Biochemist: What surface of the target, large ribosomal subunit protein eL8, does this 82-residue minibinder cover?

The target sequence is: MEKSYVKFETPEDVSQKALDLVESSYRTGKVKKGTNEVIKSIERGESKLVVIAEDVNPPEVVYYLPSLCEDKKVPYVYVKKKADLGSKVGIASAASVSIVDYGKNEELYKSIVSALEQIKK

The starting binder is: NLLFEIAKTLILILAEIQIAMALLDVPDDEEFGVFMDSPNLDDIEADPQLQEESYEIAMRLIERYLPKVIEAHERRLREQNQ

Here is the predicted structure of the unmutated complex.
Amino acid sequence: MEKSYVKFETPEDVSQKALDLVESSYRTGKVKKGTNEVIKSIERGESKLVVIAEDVNPPEVVYYLPSLCEDKKVPYVYVKKKADLGSKVGIASAASVSIVDYGKNEELYKSIVSALEQIKK
Amino acid sequence: NLLFEIAKTLILILAEIQIAMALLDVPDDEEFGVFMDSPNLDDIEADPQLQEESYEIAMRLIERYLPKVIEAHERRLREQNQ
């Protein structure tokens, strides 16, 4: 059986860019951390990018996110470890993060989205 | 291991409550967010102390939030029937 919520393979360089964007957006923009806040940001149309960790167990914590992102046309990307994701937003671990405002990091954001579009082909 | 299976079941229930809370606009708190991002089931299975802690926290959060989800759902149904 495939992993229940990991819908595509994210190249390591794209994952690193996503972590970098999360960190810079946390400092200078607006980030929602914690899956409940991530879901709400997607539903409210506030989310620009959703970052999901691949090592979430039980996967049910995040498995709603890919379908929700697709329904709301929000880009989403994976990183390997929730510990790495959490460290970028000042907590021990994060299963998912939503970037609401990337601030001055538009070029990095567009690079990630462009890469995701190529993966989906 | 019965305690682990119970803790696991409670965490799965919380995952469903999490979705319902978001869709029904029930606010969470810091403890809820931290716990849902916390240890993986593999870590919990290996550690009896973590099993007991996870059970206690999961039960507390279910007791806190399930009634709020039910109330919010019933309110939405009443509004739809007007």

Structural biologist: It covers a patch of helices and neighbouring loops. All structures and outcomes here are computed rather than measured. The binder's first helix lies across target Pro58, Glu60, Tyr64 and Ile39. Its second reaches the target loop from Ser93 to Ala95, and its third meets target Asn57.

Biochemist: Evaluate how L12E/L41V affects this binder compared with the starting design.

Structural biologist: Binder Leu12 rests against target Pro58 and Glu60, and binder Leu41 against Asn57 and Pro58. The mutant probably underperforms. Val41 keeps those contacts, but Glu12 puts a negative charge beside target Glu60. Repulsion is a plausible cost, though the shorter valine may contribute.

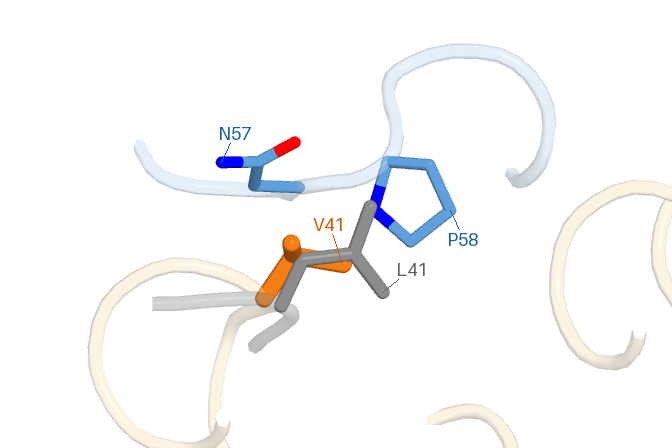
L41V is shown with target Asn57 and Pro58, with the old side chain gray, the new one orange and target residues blue. Here and below, any dashes link polar atoms that lie close in one sampled model; the text goes by what most predictions agree on, which may be fewer bonds.

Biochemist: With E16F/D37I, does the binder become less sticky?

Structural biologist: Binder Glu16 has no lasting contact, while Asp37 hydrogen-bonds to the backbone of target Ala95. Yes, it is predicted to be far less sticky, with no reliable placement on the target. Isoleucine's side chain cannot make that bond, which may matter, but Phe16 could also be responsible.

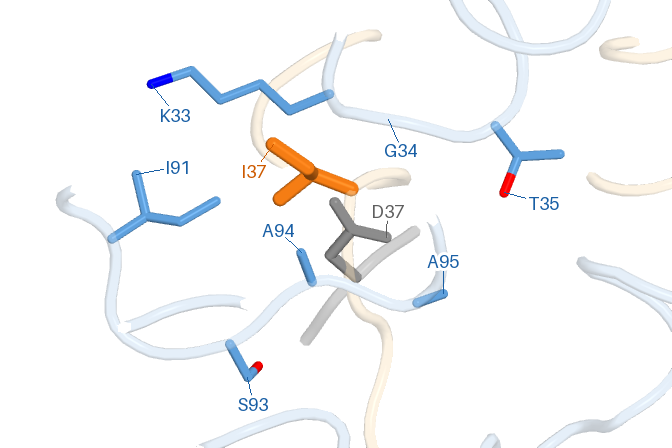
D37I is shown with target Gly34, Thr35 and Ser93 to Ala95.

Biochemist: Which direction does affinity move with I11R/D28K?

Structural biologist: Binder Ile11 touches target Pro58, and binder Asp28 hydrogen-bonds to target Asn36 near Glu37. Predicted affinity moves sharply downward, and no convincing complex emerges. Lysine might seem suited to that acidic neighbour, so perhaps charged arginine fits poorly against the nonpolar proline ring, but the effects cannot be separated.

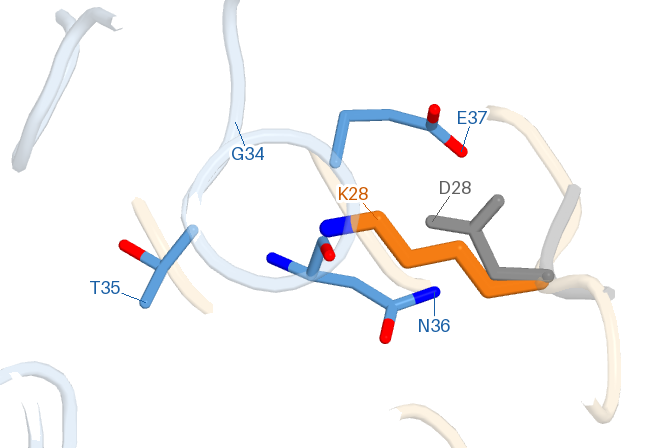
D28K, laid onto the earlier design's pose, is shown with target Asn36 and Glu37.

Biochemist: Does L12K/G33Q do anything to binding at all?

Structural biologist: Binder Leu12 lies against target Pro58 and Glu60, while Gly33 has no regular partner. Yes, it strengthens predicted binding, and this becomes the working design. Lys12 retains the packing and adds a salt bridge to target Glu60, while Gln33 grazes target Lys33 and Glu37. Lysine's hydrocarbon stem and positive tip seem suited to a proline beside an acid, though either mutation could contribute.

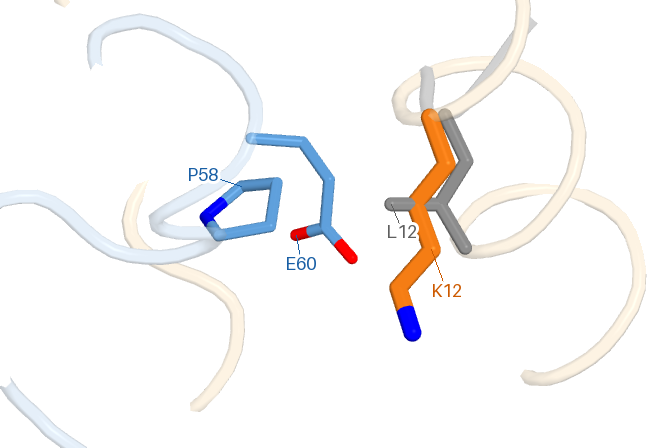
L12K is shown with target Pro58 and Glu60.

Biochemist: How does Q33N/D42S compare with the working design?

Structural biologist: Binder Gln33 only brushes target Lys33 and Glu37, as binder Asp42 does target Asn57. The mutant probably underperforms. Asn33 now grazes target Asn36, and Ser42 stays near Asn57. Such faint contacts do not explain the loss.

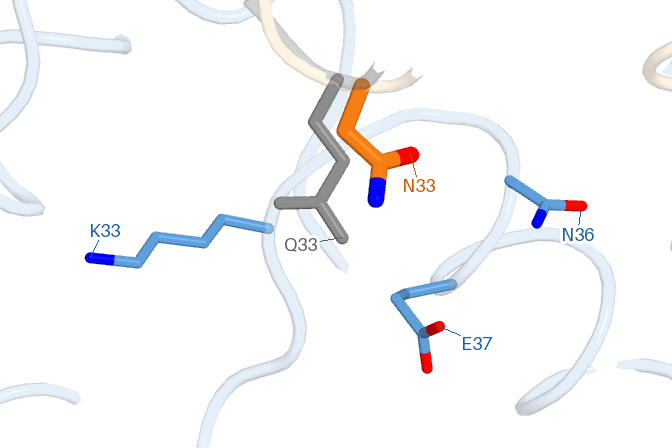
Q33N is shown with target Lys33, Asn36 and Glu37.

Biochemist: Is the binder less sticky with L23K/D37E?

Structural biologist: Binder Leu23 leans on target Glu43, and binder Asp37 holds the target loop around Ala94. No, it is predicted to be about equally sticky. Lys23 hydrogen-bonds to target Tyr64, and the longer binder Glu37 reaches target Gly34 and Thr35. Binder Gln18, however, loses its bond to the target's Val61 backbone, so gains and losses may cancel.

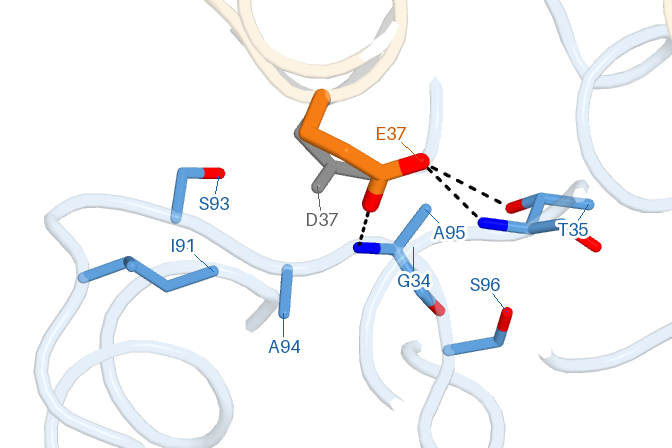
D37E is shown with target Gly34, Thr35 and Ser93 to Ser96.

Biochemist: Which way does affinity go with D25N/L41Y?

Structural biologist: Binder Asp25 forms a salt bridge with target Arg44, and binder Leu41 nestles against target Asn57 and Pro58. Expected affinity goes steeply downward, and the binder finds no dependable position. Neutral asparagine gives up the charge pairing, and tyrosine may be too bulky for leucine's place. Either could account for it.

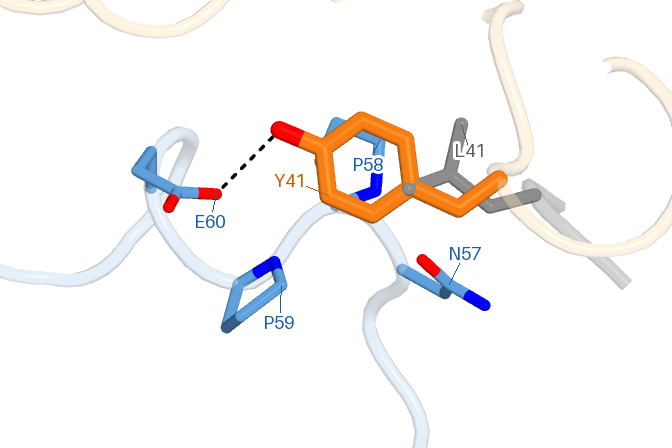
L41Y is shown with target Asn57 to Glu60.

Biochemist: Does S38N/N40D change binding at all?

Structural biologist: Binder Ser38 and Asn40 both skim target Lys82, with Asn40 also near target Asn57. Not really, the prediction is about neutral. Asn38 brushes target Ser93 and Asp40 settles against Asn57. These peripheral positions seem to tolerate small polar replacements.

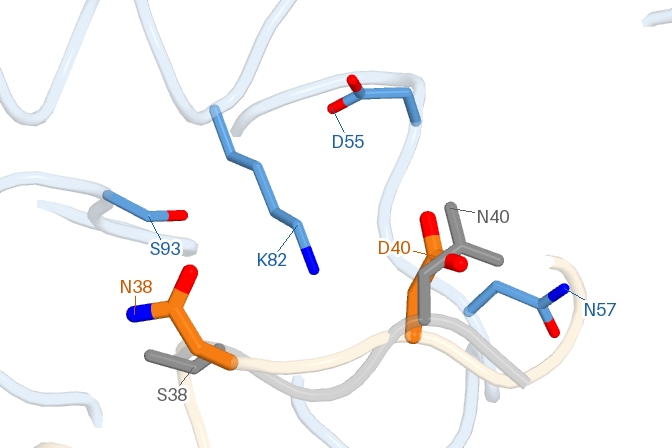
S38N/N40D is shown with target Asp55, Asn57, Lys82 and Ser93.

Biochemist: Evaluate K12W/D28Y against the working design, which still carries only L12K/G33Q.

Structural biologist: Binder Lys12 pairs with target Glu60, and binder Asp28 sits against target Asn36, near Glu37. The mutant probably underperforms by a wide margin. Trp12 and Tyr28 hydrogen-bond to target Glu60 and Glu37 respectively, but the salt bridge goes, binder Gln18 leaves target Asn36, and binder Asp37 leaves target Ala94. The large rings may unseat other parts of the interface.

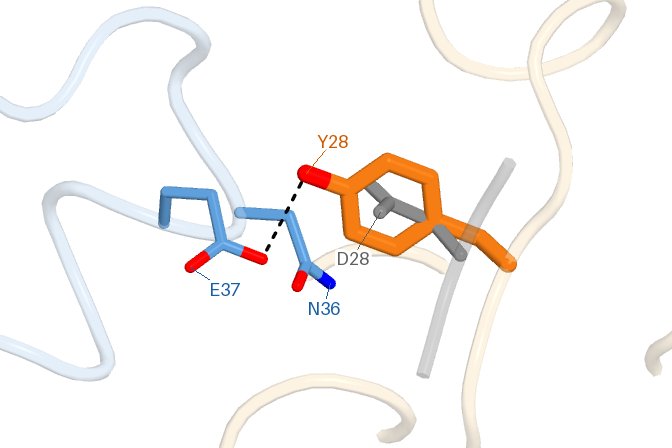
D28Y is shown with target Asn36 and Glu37.

Biochemist: Does M36R/D42Q make the binder less sticky?

Structural biologist: Binder Met36 rests on target Val61, while Asp42 hardly reaches target Asn57. Yes, it is predicted to be much less sticky, with no trustworthy bound arrangement. Placing arginine's charge against a nonpolar valine is a likely cost, although Gln42 cannot be cleared.

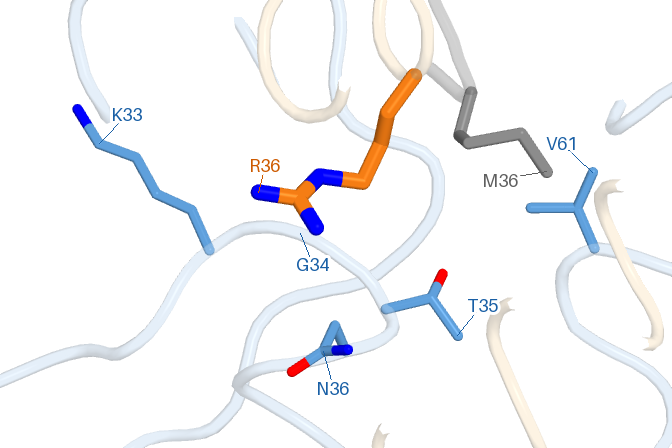
M36R is shown with target Lys33 to Asn36 and Val61.

Biochemist: Where does affinity move with D37E/P39V?

Structural biologist: Binder Asp37 bonds to target Lys82, Ser93 and Ala95, while Pro39 lightly touches target Asn57 and Lys82. Predicted affinity moves strongly upward, and both mutations join the working design. Binder Glu37 keeps those bonds, contacts target Gly34, and hydrogen-bonds to the side chain and backbone of Thr35. The Val39 backbone bonds to target Lys82. Binder Gln33 and Asp42 gain bonds to target Lys33 and Asn57, although binder Gln18 and Met36 let go of Val61.

Removing proline's rigid ring may let the binder loop settle better. Since D37E gives no net gain alongside L23K, I suspect Val39 or the combination matters.

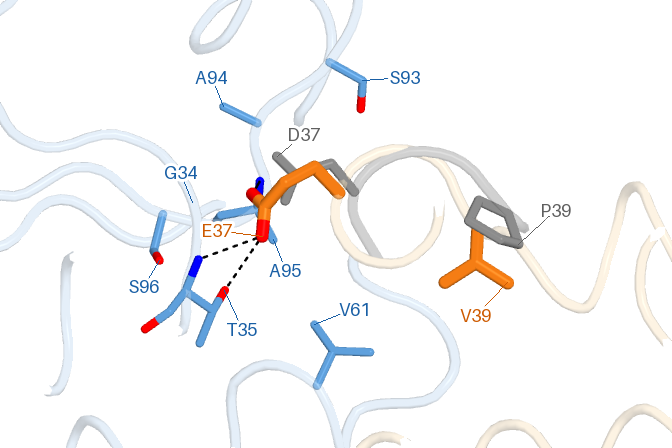
D37E/P39V is shown with target Gly34, Thr35, Val61 and Ser93 to Ser96.

Biochemist: How does Q18L/N40Y fare against this working design?

Structural biologist: Binder Gln18 lies against target Thr35 and Asn36, and binder Asn40 just reaches target Asn57. The mutant probably falls short. Leu18 keeps only Thr35, and Tyr40 merely skims target Asp55, Asn57 and Lys82. Leucine may suit this polar patch less well, while the ring adds little packing in return.

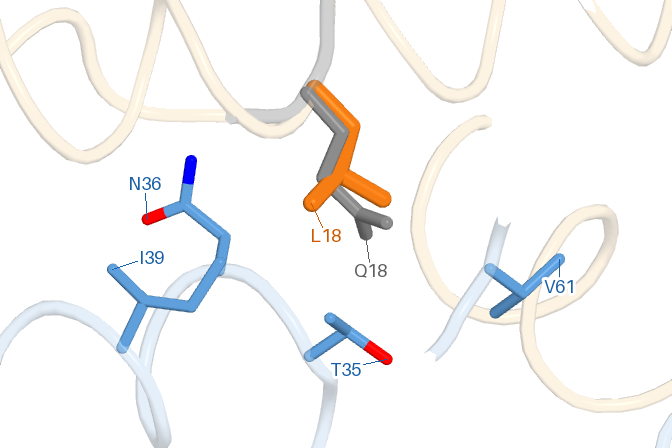
Q18L is shown with target Thr35, Asn36, Ile39 and Val61.

Biochemist: With E37D/S38R, does the binder lose stickiness?

Structural biologist: Binder Glu37 spans target Thr35 and Ala95, and Ser38 grazes target Lys82 and Ser93. No, it is modelled as about equally sticky. Asp37 no longer reaches target Gly34 or Thr35, and Arg38 stays marginal. Binder Gln18 and Met36 regain target Val61, and Val39 meets target Pro58, which may compensate.

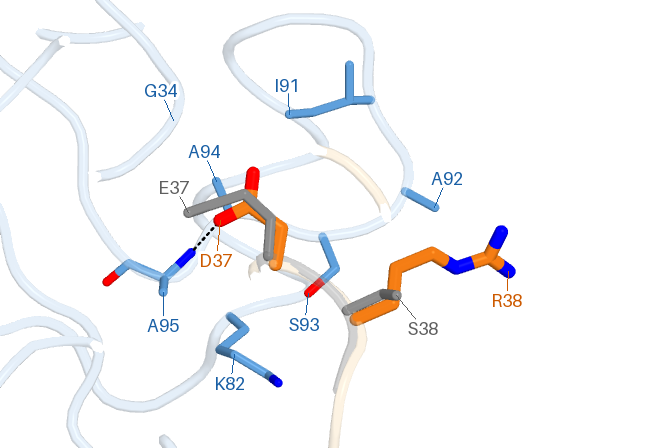
E37D/S38R is shown with target Gly34, Lys82 and Ile91 to Ala95.

Biochemist: In which direction does K12L/E37D shift affinity?

Structural biologist: Binder Lys12 has its salt bridge to target Glu60, and binder Glu37 its bonds to target Thr35 and Ala95. Predicted affinity stays roughly put. Leu12 still covers target Pro58 and Glu60, Asp37 still holds Ala95, and the contacts with target Val61 return. With binder Gln33 and Val39 present, neither that salt bridge nor the longer acid appears essential.

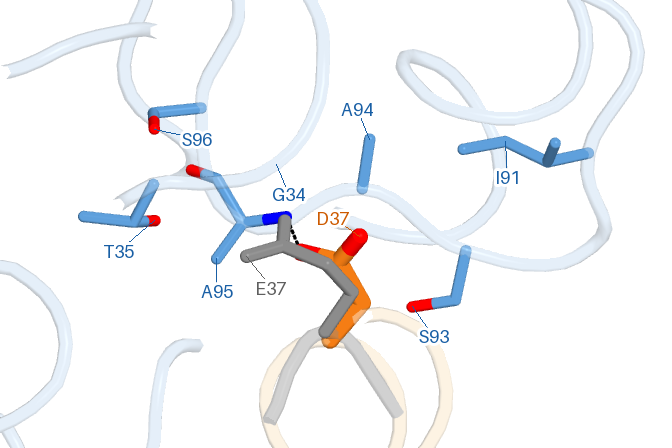
E37D is shown with target Gly34, Thr35 and Ser93 to Ser96.

Biochemist: Does K12S/A22V have any effect on binding?

Structural biologist: Binder Lys12 stretches across target Pro58 and Glu60, and Ala22 tucks against target Asn36 and Ile39. Yes, it greatly weakens predicted binding. Ser12 scarcely reaches Glu60. Val22 keeps alanine's partners, but binder Asp25 loses its salt bridge to target Arg44. Serine may be too short to pack, and branched valine may wedge the helix outward.

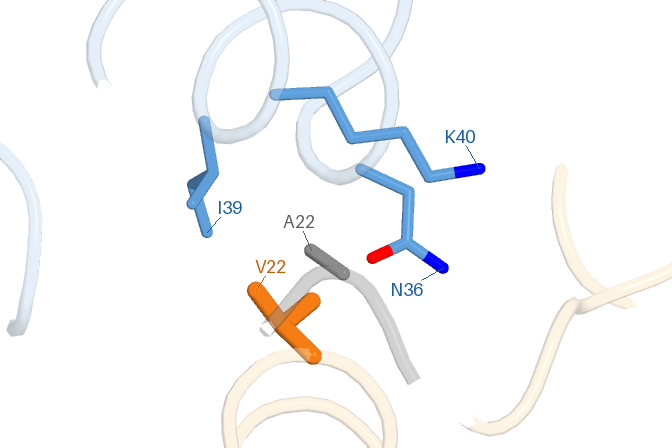
A22V is shown with target Asn36, Ile39 and Lys40.

Biochemist: Evaluate Q33E/L41D against the working design.

Structural biologist: Binder Gln33 bonds to the backbone of target Lys33. Binder Leu41 touches target Pro58 and shares a backbone hydrogen bond with Asn57. The mutant probably does far worse. Glu33 sits near the like charge of target Glu37, Asp41 loses the backbone bond, and binder Lys12 loses its salt bridge. Both repulsion and a charge in a nonpolar packing site could contribute.

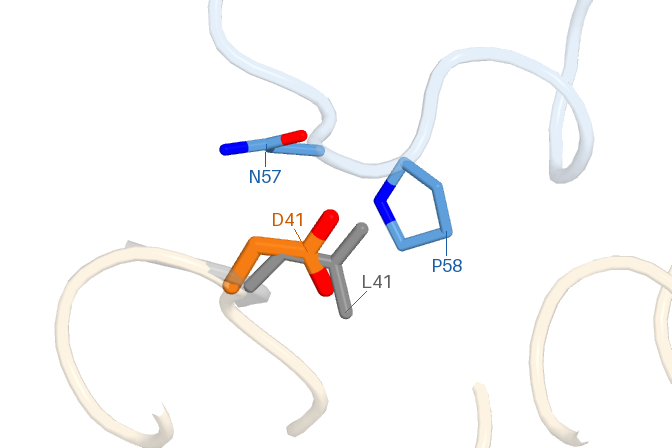
L41D is shown with target Asn57 and Pro58.

Biochemist: Is the Q33F/N40L mutant less sticky?

Structural biologist: Binder Gln33 engages target Lys33 and Gly34, and binder Asn40 brushes target Asn57. Yes, it is predicted to be less sticky. Phe33 lies against target Lys33, Gly34 and Ile91, and Leu40 against Asn57. The hydrogen bond to Lys33 disappears, as does binder Lys12's salt bridge, and the added packing apparently fails to repay those losses.

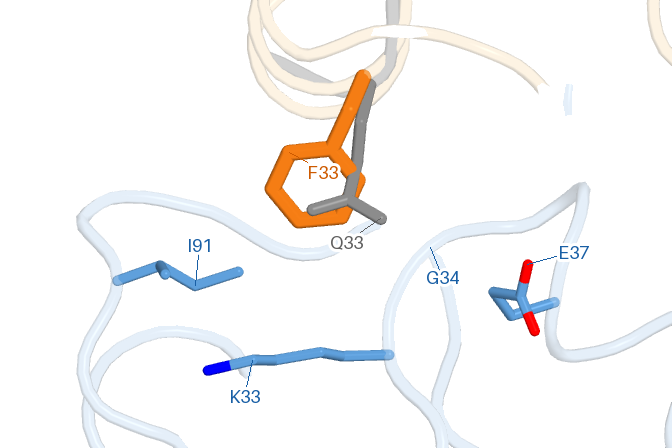
Q33F is shown with target Lys33, Gly34, Glu37 and Ile91.

Biochemist: Which design comes out best overall?

Structural biologist: The one carrying L12K/G33Q/D37E/P39V, which is predicted to bind far better than the start and has a confidently modelled interface.

Its sequence is: NLLFEIAKTLIKILAEIQIAMALLDVPDDEEFQVFMESVNLDDIEADPQLQEESYEIAMRLIERYLPKVIEAHERRLREQNQ

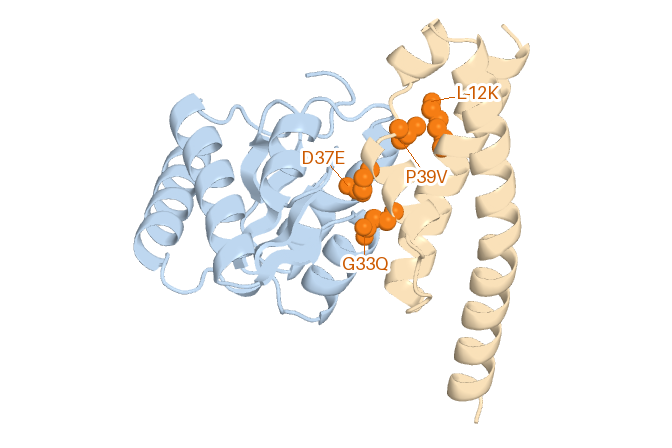
The whole final complex is shown with the target pale blue, the binder pale orange and the side chains that differ from the start as orange spheres.

Biochemist: So what does this target want from a binder?

Structural biologist: The mutations come in pairs, so individual preferences are inferences. Along the binder's first helix, the predictions favor nonpolar Ile11 on target Pro58, lysine or leucine at 12 beside target Glu60, polar Gln18 at target Thr35 and Asn36, and small Ala22 against target Ile39. Just beyond, they favor acidic Asp25 facing target Arg44.

Further along the binder, they favor glutamine at 33 and either acid at 37, both bonding to target backbone. They also favor valine over proline at 39, near target Lys82, and leucine at 41 against target Asn57 and Pro58.

They argue against acids at binder positions 12, 33 and 41, arginine at the nonpolar contacts 11 and 36, and aromatic rings at 12, 28, 33 and 41. Extra contacts alone do not ensure better predicted binding, so each new one needs weighing against what the rest of the interface loses.